A binder for this site has to accommodate acidic, basic and nonpolar groups at close quarters, spread over a helical face, a neighbouring strand and the loops around them. The target is a MoaD/ThiS family protein from a Solirubrobacterales bacterium, and the binder is an antibody Fv. All structures and effects on binding are computed, not measured.

Target sequence: MEVRIRLGSGIARFAKAPMLRLELPAGATVDDVYERLAAGHPELAPALRSALPVLRGVHVERGRQLAHGDEVALLAPVAGG

Starting Fv: VH: QVQLVQSGAEVKKPGSSVKVSCKASGGSFSLNRVSWVRQAPGQGLEWMGWISLFLRKTNYAQKFQGRVIITADESSNTAYMELNSLKSEDTAVYYCAKYEYPPITGEYDNDAESTPIWGQGTMVTVSS VL: DIVLTQTPLSLPVSLGDQASISCRSSQSLLDSGGNTYLHWYLQKPGQSPKLLIYKVSNRASGVPDRFSGSGSGTDFTLKISRVEAEDLGVYFCSQIGPGFRLTFGAGTKLELK

Predicted structure:
Amino acid sequence: MEVRIRLGSGIARFAKAPMLRLELPAGATVDDVYERLAAGHPELAPALRSALPVLRGVHVERGRQLAHGDEVALLAPVAGG
Amino acid sequence: QVQLVQSGAEVKKPGSSVKVSCKASGGSFSLNRVSWVRQAPGQGLEWMGWISLFLRKTNYAQKFQGRVIITADESSNTAYMELNSLKSEDTAVYYCAKYEYPPITGEYDNDAESTPIWGQGTMVTVSS
Amino acid sequence: DIVLTQTPLSLPVSLGDQASISCRSSQSLLDSGGNTYLHWYLQKPGQSPKLLIYKVSNRASGVPDRFSGSGSGTDFTLKISRVEAEDLGVYFCSQIGPGFRLTFGAGTKLELK
Repeated sequence: MEVRIRLGSGIARFAKAPMLRLELPAGATVDDVYERLAAGHPELAPALRSALPVLRGVHVERGRQLAHGDEVALLAPVAGG
Repeated sequence: QVQLVQSGAEVKKPGSSVKVSCKASGGSFSLNRVSWVRQAPGQGLEWMGWISLFLRKTNYAQKFQGRVIITADESSNTAYMELNSLKSEDTAVYYCAKYEYPPITGEYDNDAESTPIWGQGTMVTVSS
Repeated sequence: DIVLTQTPLSLPVSLGDQASISCRSSQSLLDSGGNTYLHWYLQKPGQSPKLLIYKVSNRASGVPDRFSGSGSGTDFTLKISRVEAEDLGVYFCSQIGPGFRLTFGAGTKLELK
């Protein structure tokens, strides 16, 4: 399945683009998004450890199962911009 | 490329424990999962569990819950699998494995592949 | 957990034969994005498993084109068009389930008659 990841400004300053697309196995959760991003973007790993996940405007648990086409926002707890 | 090098073969008595190590070179364990898989002689592969230091999580197969402990040491870049209360049925080759993910460019990347990388295996023999 | 059933468990061949190995899953492996994470491995005696085919039909780097994978849903097939001596060993299908839990078929031993 494919999900879109929107990086909040506090995280996006460590990446070249604020929106990423990830392919994940079926049944993947928000935790799996975090791990995949850290593996593919090691420079984001420190910021990701404290990032808060939002799905459709609501904070969600990291165990939340994702569906194809979901957009997850990752927000830094320290607003930087 | 990441390489996984495991500790040497061990012979154990029933009721004892074994701890197998898996050292990574050319990469780090802290950013993705490391899995342990075993294979009894002449039989298929059996997943035991994984650890993710980044997620601070482990996940164990139900068959091994309560007997297996998977750990990792980021400073030595080494993962460990400890199996307790050994029985003759635990005689097997034990493998560590991980995925190597391609970098995400920071644009809309959509075809990220993972490449599984396996250690060489560690033979553990349990005999009375 | 998803169960993978391989047939046959043993496949005796002569060099140059075609070979066909089946893997059947206990439930559909097609995800909502149209992907199927069914893989095939070859394990030679004394070696760790080596990836041959990923996502049903894609050959891993360095894998000869005599290997092909096909299938959908619950039924999958690995074919070898002309068996060579280096192809002998045990073939496993595998899949990744929820929680990144791995499951494997029991294996098919490809061996000389």

The prefixes H: and L: mark the antibody's heavy and light chains, each numbered sequentially, and unprefixed residues belong to the target. Each mutant is built on and compared with the current lead, initially the starting Fv.

H:L55E, in CDR-H2, is predicted to destabilize the complex severely. H:Leu55 rests against the helical residues Asp31 and Glu35, whereas the mutant cannot be placed reliably on the target. A carboxylate between these acids would probably be repelled, and the leucine's nonpolar contact would be lost too.

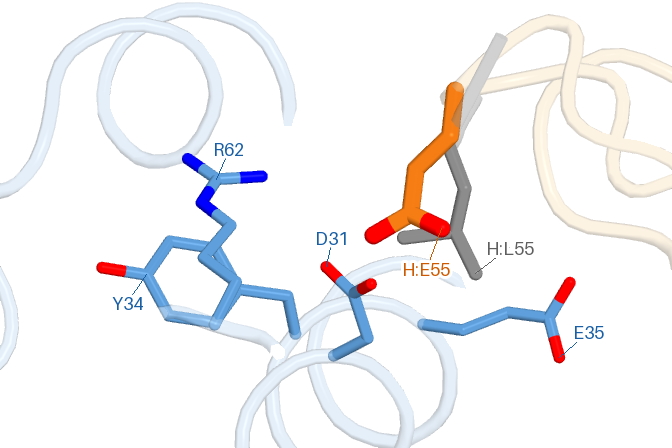
H:L55E, overlaid on the earlier design's pose near Asp31 and Glu35, with the old side chain gray, the new one orange and target residues blue. These views use one predicted model apiece and draw its polar contacts as dashes; the text goes by what most predictions agree on, which may be fewer bonds.

With H:N110V, in CDR-H3, predicted binding is essentially unchanged. The asparagine only grazes Glu23, and the valine makes no persistent contact. A hydrogen bond between the H:Ile104 backbone and His41 also disappears, at little apparent cost.

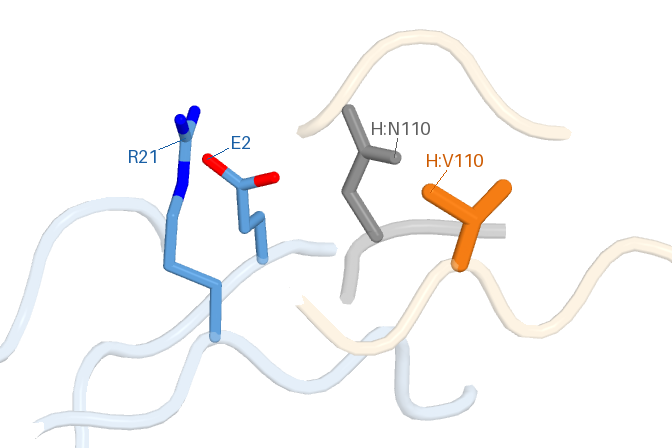
H:N110V with Glu2 and Arg21.

The mutant combining H:L55R in CDR-H2 with H:P103Y in CDR-H3 ranks far worse. The lead has leucine against Asp31 and Glu35 and proline just brushing Gly40, but the mutant yields no dependable binding geometry. Arginine might seem a natural partner for the acids, yet either it or the tyrosine replacing a rigid loop proline could be responsible.

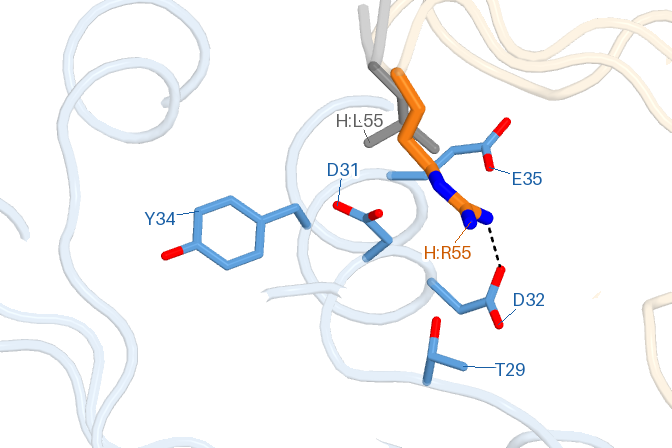
H:L55R with Asp31, Asp32 and Glu35.

For H:R33P, in CDR-H1, predicted binding is much weaker. H:Arg33 forms salt bridges with Asp32 and Glu35, and the proline mutant has no well-defined bound position. Proline cannot compensate these charges and may also distort the local backbone.

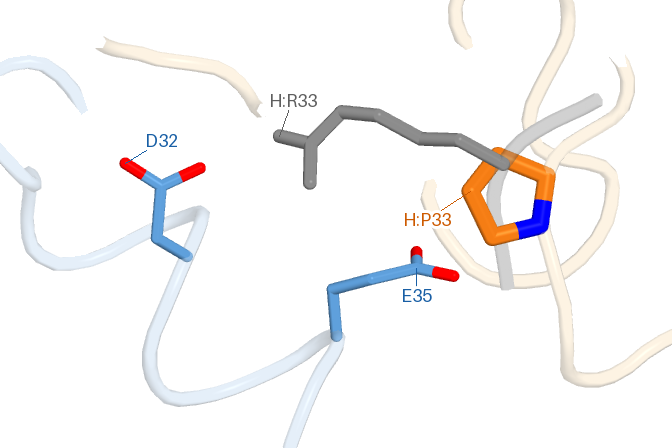
H:R33P with Asp32 and Glu35.

H:Y101R, in CDR-H3, leaves the ranking about the same. Like the tyrosine, the arginine lies against Arg36 and Ala39, though it brings positive charge close to Arg36. New contacts of H:Asp109 with Leu22 and L:Pro98 with Ala26 may offset that repulsion.

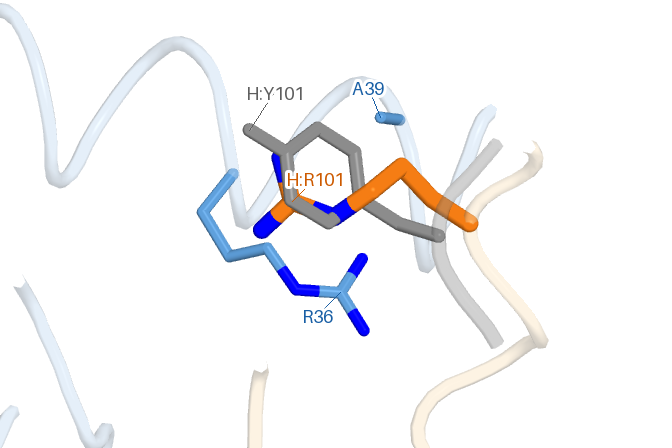
H:Y101R with Arg36 and Ala39.

L:F100L, in CDR-L3, is predicted to have little effect on the stability of the complex. The phenylalanine reaches both Pro25 and Asp32, while leucine keeps only Pro25. An aliphatic group appears sufficient to cover this proline.

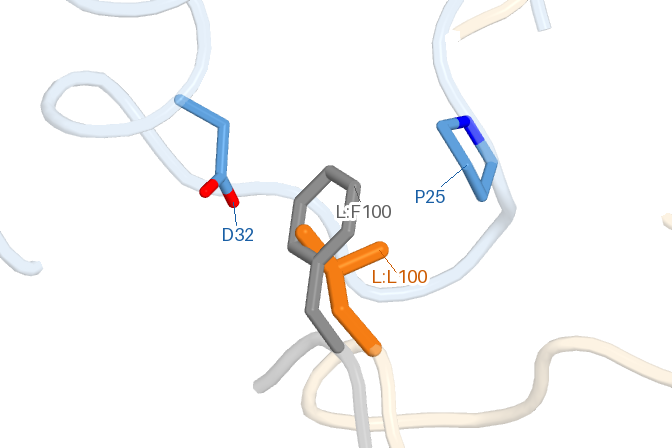
L:F100L with Pro25 and Asp32.

With L:P98T, also in CDR-L3, predicted binding holds steady. The proline skims Ala26, and the threonine skims Ala26 and Gly27. Such marginal contact with the target loop probably contributes little either way.

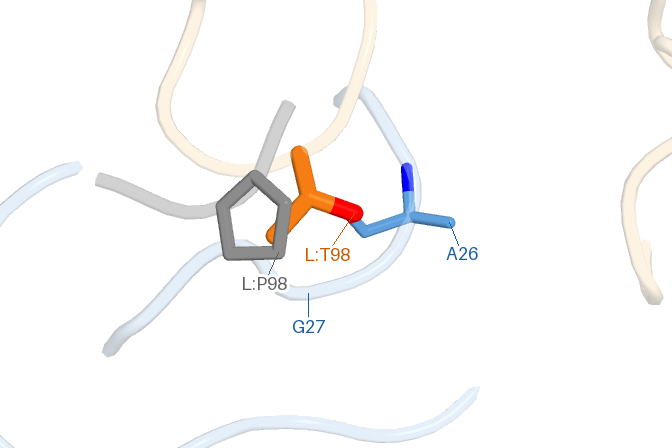
L:P98T with Ala26 and Gly27.

The mutant combining L:N35S in CDR-L1 with L:F100M in CDR-L3 ranks better and becomes the current lead. Serine preserves the asparagine's hydrogen bond to Glu23, and methionine preserves the phenylalanine's contacts with Pro25 and Asp32. Elsewhere, H:Asp109 gains contact with Leu22, and L:Tyr37 loses its hydrogen bond to Glu23. A shorter donor and a more flexible hydrophobic group may ease the fit, but the contacts do not clearly explain the gain, and neither mutation is tested alone.

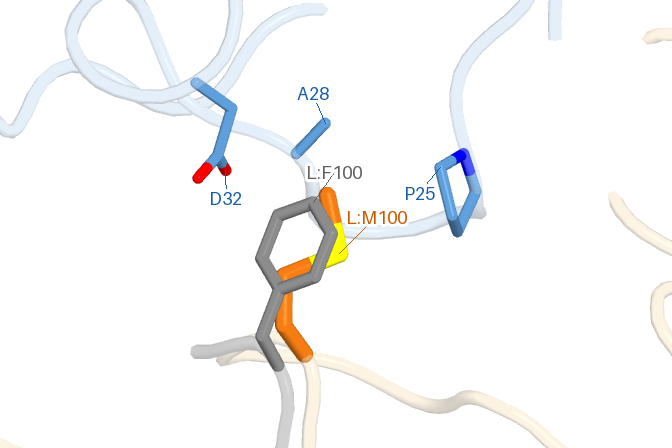
L:F100M with Pro25, Ala28 and Asp32.

H:R33Y, in CDR-H1, is predicted to destabilize the complex greatly. The tyrosine hydrogen-bonds to Asp32 and stays against Glu35, with a backbone-mediated hydrogen bond there, but the arginine's salt bridges are gone. L:Tyr37 also loses contact with Glu23. Together with the proline result, this suggests that the acidic pair needs a positive charge, for which neutral hydrogen bonds are a poor substitute.

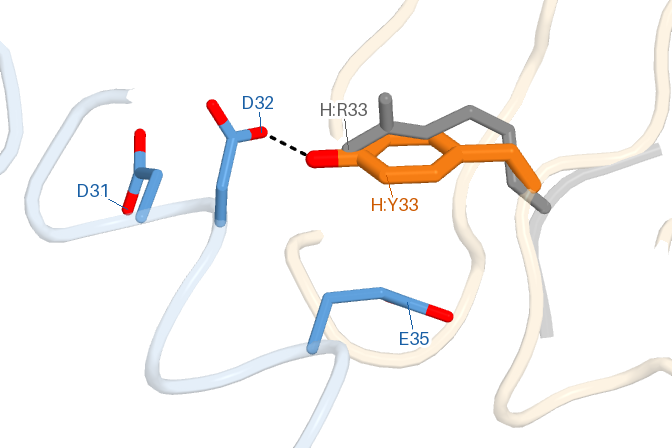
H:R33Y with Asp31, Asp32 and Glu35.

For H:E113Y, in CDR-H3, predicted binding is stronger, and this mutant takes over as the current lead. The glutamate has no lasting contact with the target, whereas the tyrosine settles against Leu24 and Pro25. The ring probably buries nonpolar surface at the end of the strand, and removing a negative charge near an acid-rich region may help. Other contacts shift as well: H:Tyr101 leaves Arg36 and hydrogen-bonds to Glu35, H:Leu31 gains Ala39, and H:Ile104 gives up Leu20 and its hydrogen bond to His41.

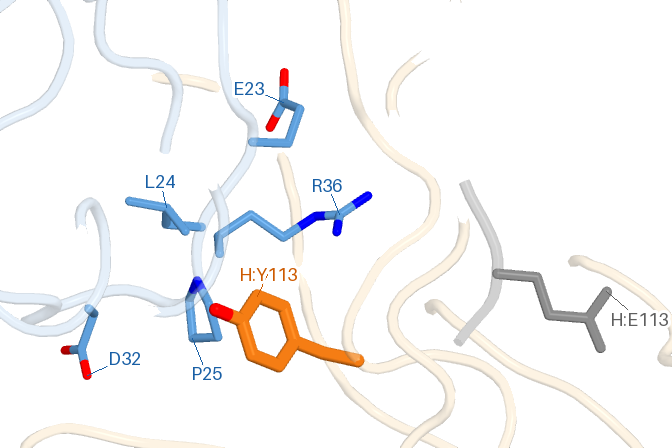
H:E113Y with Leu24, Pro25 and Arg36, the old binder overlaid on the new pose.

L:M100Y, in CDR-L3, ranks worse. The tyrosine touches Pro25 and Asp32, just as methionine does, but H:Tyr101 moves from Glu35 back to Arg36 and H:Leu31 loses Ala39. New hydrogen bonds from L:Tyr37 to the backbone of Met1 and Leu24 do not make up the difference. Since phenylalanine and leucine perform alike in the starting Fv, the added hydroxyl, or a rigid ring in the altered interface, may be the difficulty.

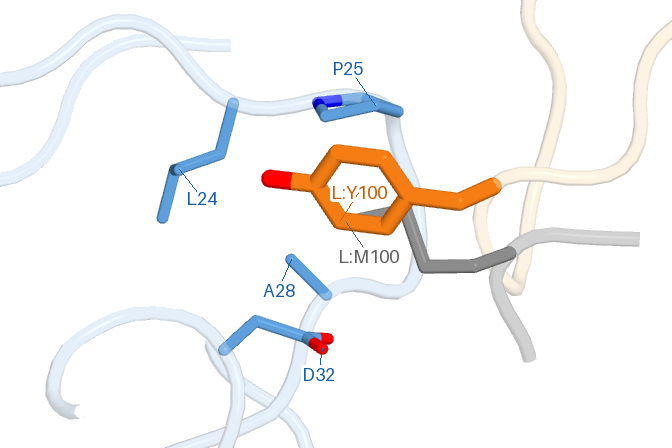
L:M100Y with Leu24, Pro25 and Asp32.

With H:L55I, in CDR-H2, predicted binding is about equal to that of the current lead. Isoleucine keeps the contact with Asp31 but not with Glu35. Elsewhere, L:Lys55 forms a salt bridge with Glu23, while H:Tyr108 stops lying against that residue and L:Pro98 leaves Gly27. Set beside the charged replacements, this points to a preference for a medium aliphatic side chain despite the acidic surroundings.

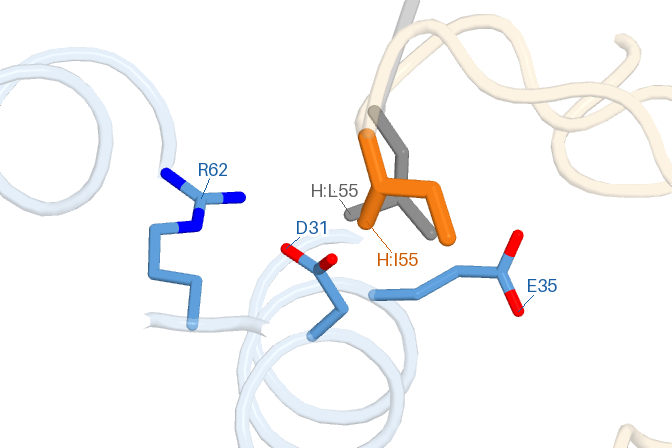
H:L55I with Asp31 and Glu35.

The pairing of H:A112H in CDR-H3 with L:S32P in CDR-L1 is predicted to destabilize the complex. The alanine sits against Arg36, a contact that histidine does not maintain, while proline meets His68 more fully than serine does. H:Ile104 loses Leu37 and its backbone hydrogen bond with Gly40, and H:Leu31 loses Ala39, although L:Tyr37 and L:Lys55 engage Glu23. The larger histidine may push CDR-H3 off the helix, but an effect of the proline cannot be excluded.

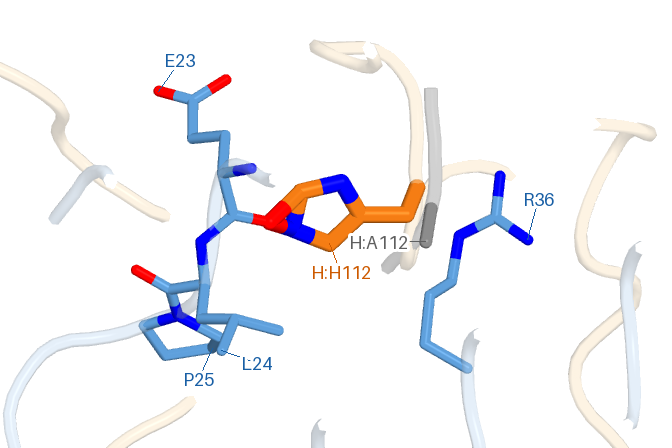
H:A112H with Glu23, Pro25 and Arg36.

The mutant combining H:R33F in CDR-H1 with H:Y108R in CDR-H3 ranks far worse. Phenylalanine still touches Glu35 but cannot form the arginine's salt bridges. H:Tyr108 lies along Arg21 and Glu23 and hydrogen-bonds to the latter, whereas H:Arg108 pairs with Glu2 and approaches the like-charged Arg21. H:Phe54 also loses Glu35 and its backbone hydrogen bond to Arg49. The earlier mutants at heavy-chain position 33 make the lost charge a likely cause, leaving the effect of H:Y108R unresolved.

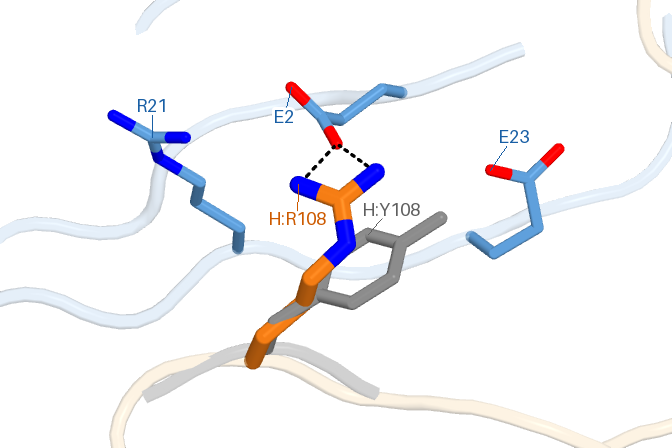
H:Y108R with Glu2, Arg21 and Glu23.

L:S32M, in CDR-L1, makes no appreciable difference to predicted binding. The serine's slight contact with His68 gives way to a backbone-mediated hydrogen bond, and L:Tyr37 and L:Lys55 engage Glu23 as H:Tyr108 loses close contact with it. Exchanging partners around Glu23 appears to bring no net benefit, and the current lead is retained.

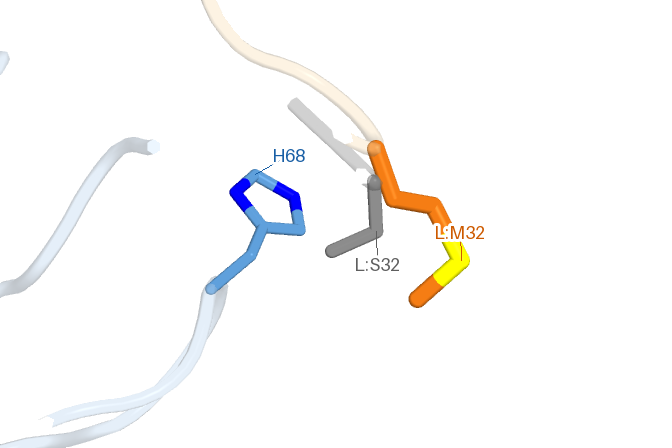
L:S32M with His68.

The best design overall carries H:E113Y, L:N35S and L:F100M. It ranks far better than the starting Fv, and its interface is modelled with confidence.

Final Fv: VH: QVQLVQSGAEVKKPGSSVKVSCKASGGSFSLNRVSWVRQAPGQGLEWMGWISLFLRKTNYAQKFQGRVIITADESSNTAYMELNSLKSEDTAVYYCAKYEYPPITGEYDNDAYSTPIWGQGTMVTVSS VL: DIVLTQTPLSLPVSLGDQASISCRSSQSLLDSGGSTYLHWYLQKPGQSPKLLIYKVSNRASGVPDRFSGSGSGTDFTLKISRVEAEDLGVYFCSQIGPGMRLTFGAGTKLELK

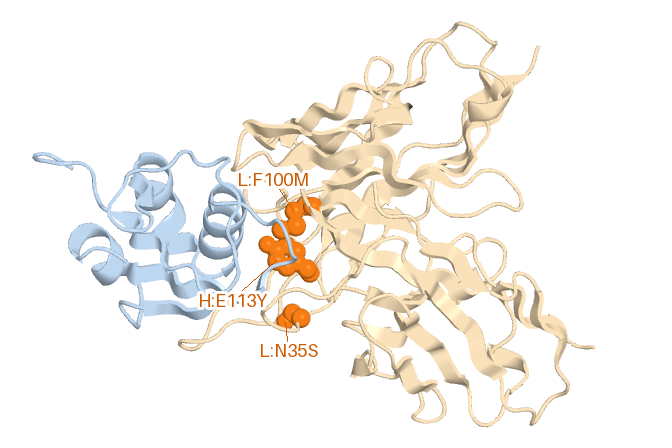
The final complex, with the target pale blue, the binder pale orange and side chains that differ from the start as orange spheres.

On the target's acidic helical face, the predictions favor arginine at heavy-chain position 33, paired with Asp32 and Glu35, and leucine or isoleucine at position 55, against Asp31. Around them, H:Ser52 hydrogen-bonds to Glu35, H:Lys57 pairs with Asp31, and H:Phe54 spans Tyr34, Ala38 and Ala45. In CDR-H3, H:Ile104 covers Leu37 and His41, while H:Asp109 forms a salt bridge with Arg36 and backbone hydrogen bonds with the strand at Arg21 and Glu23. These supporting residues are not mutated, so their importance is inferred from the model alone.

At Leu24 and Pro25, the predictions favor nonpolar cover, supplied by tyrosine at heavy-chain position 113 and methionine at light-chain position 100, the latter introduced together with a serine at light-chain position 35 that bonds to Glu23. Heavy-chain positions 101 and 110 and light-chain position 98 tolerate the changes tried, as light-chain position 32 tolerates methionine. The predictions argue against removing the charge of H:Arg33, placing an acid at heavy-chain position 55, or putting tyrosine at light-chain position 100. H:L55R and H:A112H also warrant caution, although each is seen only alongside another mutation.